User: The target is a nuclear transport factor 2 family protein from Oscillatoriales.

Target sequence: MTEEENLKIVQTIVQNYEEGKALTPSEEYLAKDIEWIVSGSIDDPLTGRYVGIEQVEQLFAIFNHIVDGGRHETKEYIVQGDKVVVCGEERIQFKNNGRNVQSSFVYVITLREGKIVQWRVIYGYP

Starting nanobody, numbered sequentially along the chain: QVQLVESGGGLAQAGGSLRLSCAASGRTSSIKLMAWFRQPPGKEREFVAAGTWSSGDTYYADSVKGRFTISRDNAKNTVYLQMNSLKPEDTAVYYCAAVADKDGNPYDSVFYWGQGTQVTVSS

The two are predicted to dock like this:
């Protein structure tokens, strides 16, 4: 797969999320043994590494009920080799109390043969 | 390892109440979050409620908000789902789930699941 093809896959997933669609990308884009890594605070109950499509779907089911898909604005894509890096800003609203949190994000996404093998989420605040 | 055992399921009338329990055992200090899921007959498993272990925040699916309450017994490793104002559409197998550290690594996670308990609500 070319860098351009890898970029298109990631852009499709990110744009669908920004349009308010589900966070569980079609299995056509996910490797069966995908690693989804939430690099957040140790106090964030969802911080951690989740392996396999089933665990990732369960993570998203919980995530979608903790936060509203608020404002997610991609600022930049960087593509090199088998990696796509996505940088941007988001505002998350917690469903239980309406609290808003603004943060920067970075995704580091690794692809192999048109499928995502790792998606690392890095939050730029507290 | 964490083991989860649900209890408290059964038959209820519409408008009635049930209380489900989920007892956790094993490496319970590794638990980050507990959740309830359900699988209605012929449908996919769906989220019901979650409670965070450290902050005590609770979250609910829209379909159960105001009727169901997730809680924890501080003296026991047990999570409850109090189900009030039950409806026939609440009929499902209810599963307890936990997100916990994998092998003691706080940056590695795994889901644990109970075996499920049947809830049937007749009209």
């Amino acid at each position: 797969m070319t860098e351009e093809e890898n970029l298109k896959i990631v852009q499709t997933i990110v744009q669908n999320y920004e349009e308010g669609k589900a966070l569980t990308p079609s299995e056509e884009y996910l490797a069966k043994d995908i690693e989804w890594i939430v690099s957040g605070s140790i106090d964030d109950p969802l911080t951690g590494r989740y392996v396999g499509i089933e665990q990732v779907e369960q993570l998203f089911a919980i995530f979608n009920h903790i936060v509203d898909g608020g404002r997610h604005e991609t600022k930049e894509y960087i593509v090199q080799g088998d990696k796509v890096v996505v940088c941007g800003e988001e505002r998350i609203q917690f469903k239980n109390n309406g609290r808003n949190v603004q943060s920067s994000f970075v995704y580091v996404i690794t692809l192999r043969e048109g499928k995502i093998v790792q998606w690392r989420v890095i939050y730029g605040y507290p | 390892q964490v083991q989860l055992v649900e209890s408290g399921g059964g038959l209820a009338q519409a408008g009635g109440s049930l209380r489900l329990s989920c007892a956790a055992s094993g490496r319970t200090s590794s638990i980050k979050l507990m959740a309830w899921f359900r699988q209605p007959p012929g449908k996919e498993r769906e989220f019901v409620a979650a409670g965070t272990w450290s902050s005590g925040d609770t979250y609910y699916a829209d379909s159960v908000k105001g009727r169901f309450t997730i809680s924890r017994d501080n003296a026991k490793n047990t999570v409850y789902l109090q189900m009030n104002s039950l409806k026939p559409e609440d009929t499902a197998v209810y599963y307890c789930a936990a997100v916990a550290d994998k092998d003691g690594n706080p940056y590695d996670s795994v889901f644990y699941w109970g075996q499920g308990t049947q809830v049937t609500v007749s009209s």

Expert: All structures and binding effects discussed here are computed, not measured.

User: What does the first step, Ser54Gly/Phe111Trp in the binder, do?

Expert: It is a predicted loss. Position 54 in CDR2 makes no lasting contact either way. Phe111 in CDR3 nestles among the target's Tyr50, Gln55, Gln58, Leu59 and Ile62. Tryptophan adds a backbone hydrogen bond to Gln55 but loses Leu59, so the larger ring may fit less well.

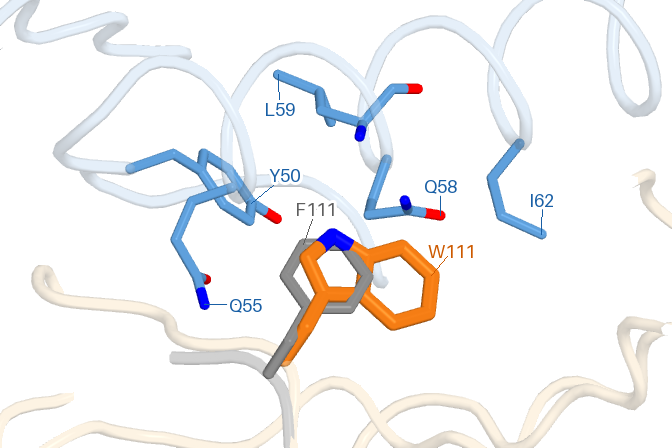
Phe111Trp beside target Tyr50, Gln55, Gln58, Leu59 and Ile62, with the old side chain gray, the new one orange and target residues blue. In every panel, a dashed line is a polar contact in that particular model; the discussion ignores those that don't recur across predictions.

User: What about Tyr59Thr/Asp108Arg?

Expert: The predicted loss is large. Tyr59 in CDR2 lies against the target's Ile66 and Asn96, while Asp108 in CDR3 forms a salt bridge with its Arg49. The variant has no reliable placement, so contacts cannot show which swap matters.

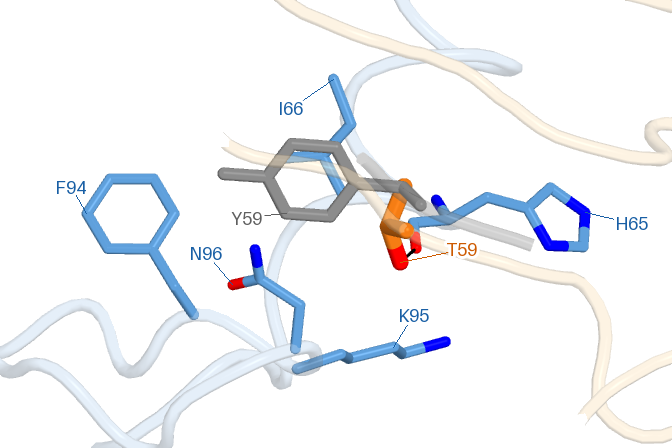
Tyr59Thr near target His65, Ile66 and Asn96.

User: And Tyr59Val alone?

Expert: It is less likely to bind, by the model. Valine touches the target's His65 and Ile66 but seems too short for Asn96, which also loses its hydrogen bond to the binder's Asp57.

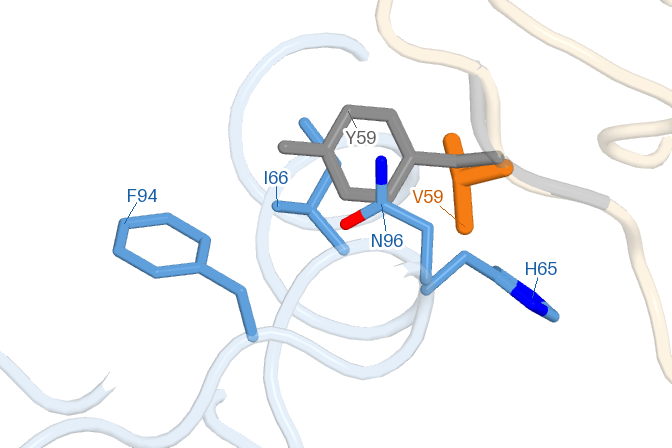
Tyr59Val near target His65, Ile66 and Asn96.

User: How does Ser109Glu/Phe111Leu fare?

Expert: It brings a large predicted loss. Ser109 in CDR3 pairs backbone to backbone with the target's Arg49 and touches Tyr50. The added charge or the loss of Phe111's ring could disturb this area, but the model cannot place the variant with confidence.

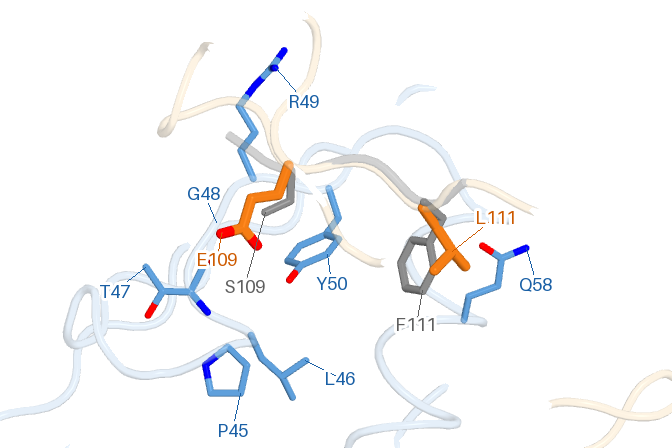
Ser109Glu/Phe111Leu laid onto the earlier pose, near target Arg49, Tyr50 and Gln58.

User: What happens with Lys32Met/Asp108Tyr?

Expert: Binding becomes far less likely, by the model. In CDR1, methionine keeps Lys32's contact with the target's Pro45 but cannot supply its hydrogen bond to the Thr47 backbone. Tyr108 rests against target Arg49 and Val51, without the salt bridge. Either missing polar link may contribute.

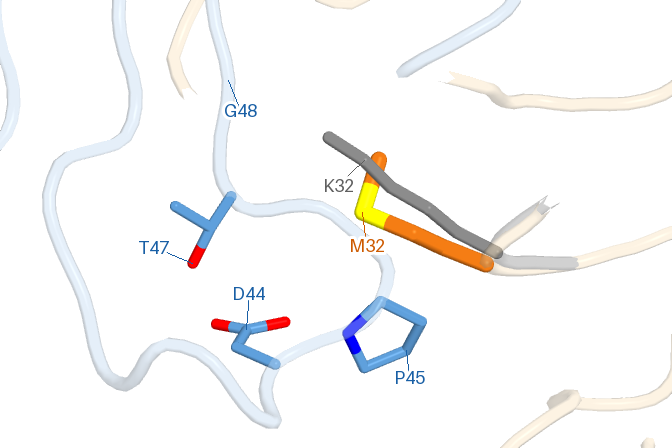
Lys32Met near target Pro45 and Thr47.

User: What does Tyr59Leu do?

Expert: It gives a predicted loss. Leucine reaches the target's His65, Ile66 and Asn96, but other contacts disappear: binder Leu33 with Ile62, Thr52 with Pro45, and Asp57 with Asn96. Tyrosine may help seat the neighboring residues.

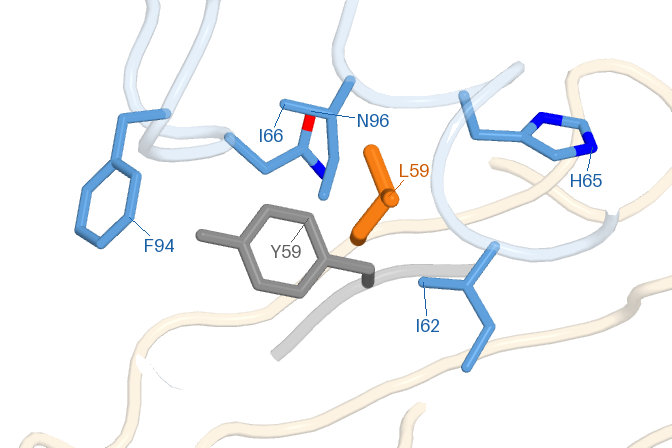
Tyr59Leu near target His65, Ile66 and Asn96.

User: And Lys32Tyr/Tyr59Leu?

Expert: The pair is much less likely to bind, by the model. The nanobody docks differently, with Tyr32 against the target's Lys83 and Leu59 against its Glu76, Ile78, Val85 and Cys87. This suggests a weakened hold on the original site.

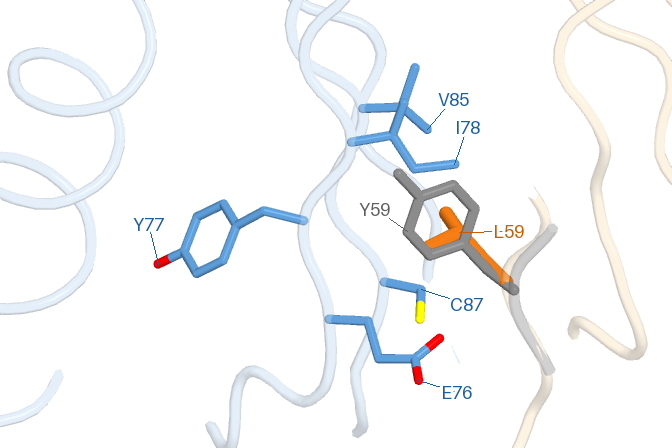
Tyr59Leu near target Glu76, Ile78, Val85 and Cys87, with the old binder laid onto the new pose.

User: Next is Pro106Asp/Ser109Arg.

Expert: That is a predicted gain, and it becomes the working design. Pro106 only grazes the target's Thr47, and aspartate makes no lasting contact. Arg109 keeps serine's contacts, reaches along target Gly48 and hydrogen-bonds to the Thr47 backbone, which binder Lys32 releases. Binder Tyr107 also settles against Arg49. Arginine's reach is a plausible cause, though Asp106 could contribute.

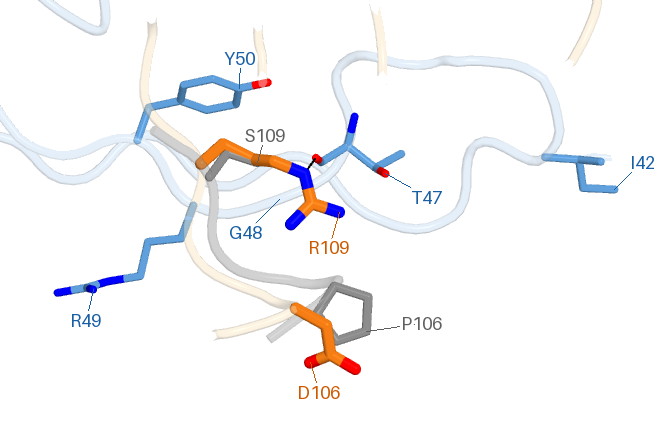
Pro106Asp/Ser109Arg near target Thr47, Gly48, Arg49 and Tyr50.

User: From there, what does Asp57Gly/Asp108Arg do?

Expert: Predicted binding is about unchanged, so the working design stays. Gly57 gives up the hydrogen bond to the target's Asn96. Arg108 touches target Val51 but replaces the Arg49 salt bridge with a nearby like charge. The contacts do not explain this tolerance, but the bridge appears dispensable here.

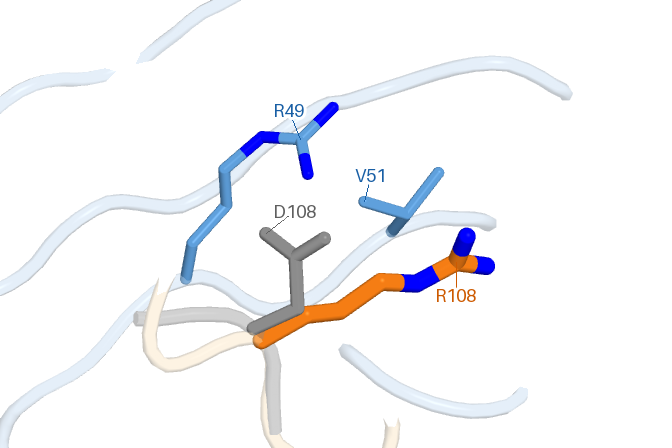
Asp108Arg beside target Arg49 and Val51.

User: How about Asp108Glu/Phe111His?

Expert: The result is a predicted loss. Glu108 preserves the salt bridge and adds contact with the target's Val51. His111 gains hydrogen bonds to target Gln55 and Gln58 but loses Ile62. Polar bonds may be a poor trade for hydrophobic contact here.

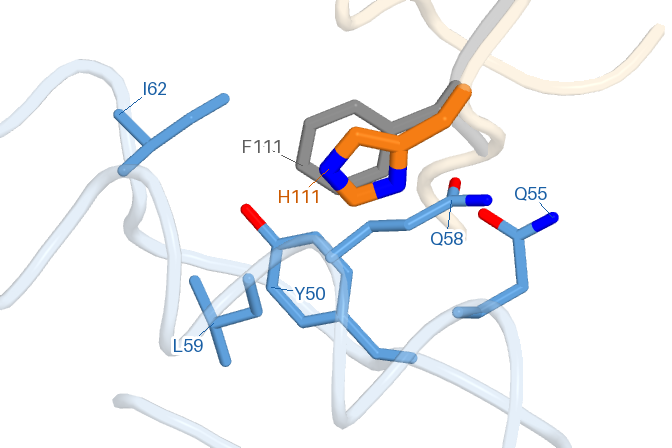
Phe111His among target Tyr50, Gln55, Gln58, Leu59 and Ile62.

User: And Arg109Tyr/Phe111Asp?

Expert: That variant is far less likely to bind, by the model, and its position is uncertain. It removes the arginine that reaches the target's Thr47 and puts a charge where Phe111 meets Leu59 and Ile62. Burying aspartate there would probably be costly.

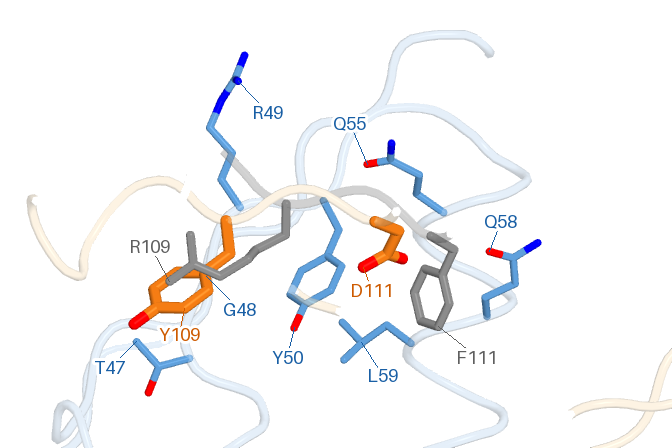
Arg109Tyr/Phe111Asp near target Thr47, Arg49, Tyr50 and Leu59.

User: What does Tyr59Met give?

Expert: A predicted loss. Methionine retains the target's Ile66 but not Asn96. Binder Thr58 gains a backbone hydrogen bond to Asn96, while Asp57 loses its own bond there and Leu33 leaves Ile62. Like valine and leucine, methionine seems unable to replace the broad ring.

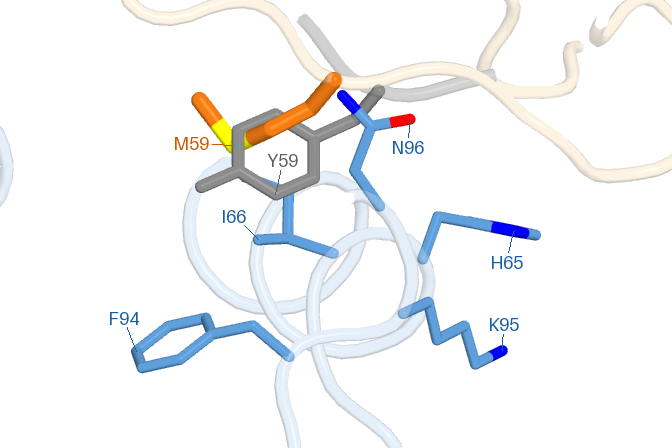
Tyr59Met near target Ile66 and Asn96.

User: What about Leu33Gly/Asp108Asn?

Expert: A large predicted loss follows. Leu33 in CDR1 bridges the target's Pro45 and Ile62, and glycine holds neither. Asn108 turns the Arg49 salt bridge into a hydrogen bond. Since the bridge seemed dispensable earlier, the missing leucine is the likelier cause, though it is not tested alone.

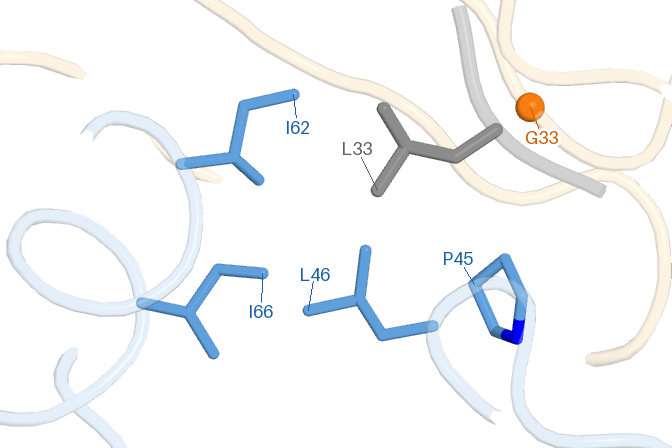
Leu33Gly near target Pro45 and Ile62.

User: And Tyr107Asn/Arg109Ser?

Expert: Binding is less likely, by the model. Asn107 only brushes the target, losing tyrosine's backbone pairing and close fit with Arg49. Ser109 still bonds to the target backbone at Thr47 and Arg49, but leaves Gly48. The shorter side chains probably grip this stretch less well.

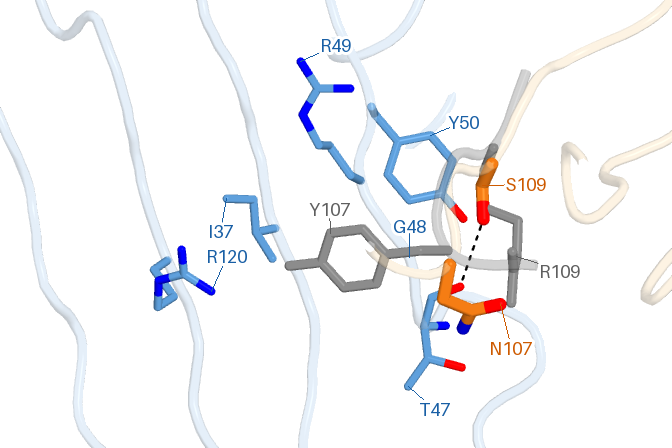
Tyr107Asn/Arg109Ser near target Thr47, Gly48 and Arg49.

User: What comes of Thr52Ile/Val110Tyr?

Expert: The pair is more likely to bind, by the model, and joins the working design. Ile52 in CDR2 keeps threonine's partner, the target's Pro45, and Tyr110 in CDR3 keeps valine's, Gln55. Binder Phe111 regains close contact with Gln55, while Leu33 leaves Pro45 and Asp57 loses its Asn96 bond. Greater nonpolar coverage may help, but neither swap can take sole credit.

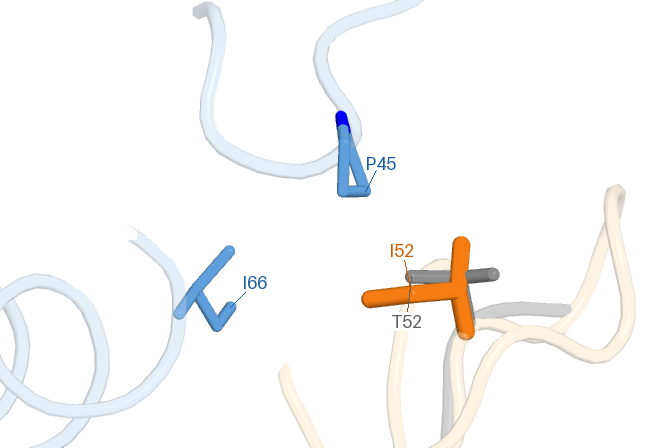
Thr52Ile near target Pro45 and Ile66.

User: What does Thr58Lys change?

Expert: The prediction stays about level, and the swap is not kept. Both side chains at this CDR2 position merely skim the target's Asn96, so the new charge seems to have little to act on.

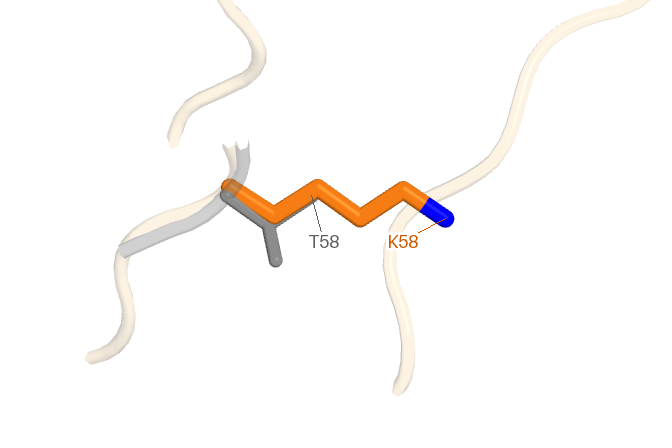
Thr58Lys, with no target residue close enough to draw.

User: And Val99Leu?

Expert: It is a predicted gain and is kept. Val99 in CDR3 scarcely reaches the target's Tyr50 and Ile62, whereas the longer leucine sits against Tyr50. It probably fills a small hydrophobic gap.

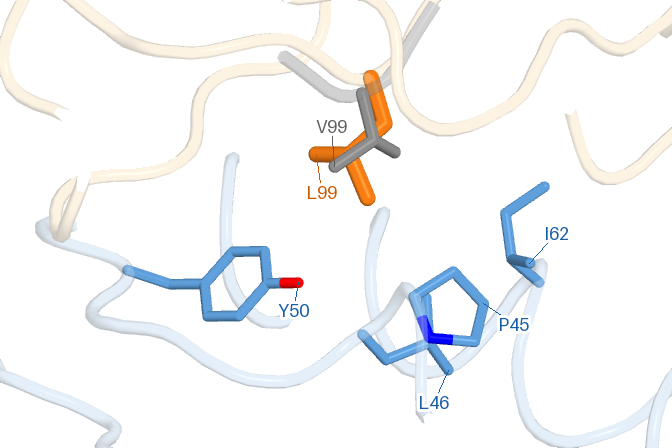
Val99Leu near target Tyr50 and Ile62.

User: Which design is best overall?

Expert: The one carrying Thr52Ile/Val99Leu/Pro106Asp/Ser109Arg/Val110Tyr. By the model, it is far more likely to bind than the start, and its interface is predicted with confidence.

Final sequence: QVQLVESGGGLAQAGGSLRLSCAASGRTSSIKLMAWFRQPPGKEREFVAAGIWSSGDTYYADSVKGRFTISRDNAKNTVYLQMNSLKPEDTAVYYCAALADKDGNDYDRYFYWGQGTQVTVSS

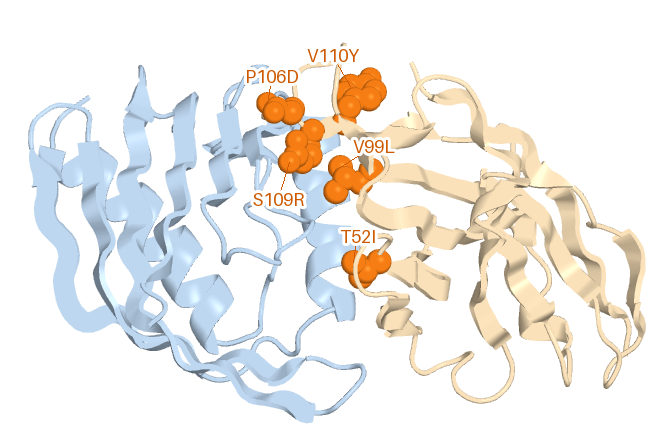
The final complex, with the target pale blue, the binder pale orange and changed side chains as orange spheres.

User: What does this target want from a binder?

Expert: The predictions favor hydrophobic cover over the target's Tyr50, Leu59 and Ile62, supplied by binder Phe111, Leu99 and Leu33. Framework Phe37 and Phe47 also meet Ile62, and Trp113 hydrogen-bonds to Gln58, though none of these is varied.

Along the target's Thr47 to Tyr50, they favor backbone pairing supported by an aromatic Tyr107 and a long Arg109. Tyr59 suits target Ile66 and Asn96, while Ile52 and Tyr110 are favored as a pair, covering Pro45 and Gln55. Asp108 complements Arg49, but its charge appears negotiable.

The predictions argue against aliphatic replacements for Tyr59. Less directly, because the evidence comes from paired swaps, they also argue against stripping Leu33, shrinking Tyr107, or exchanging Phe111 for a polar, smaller or bulkier side chain.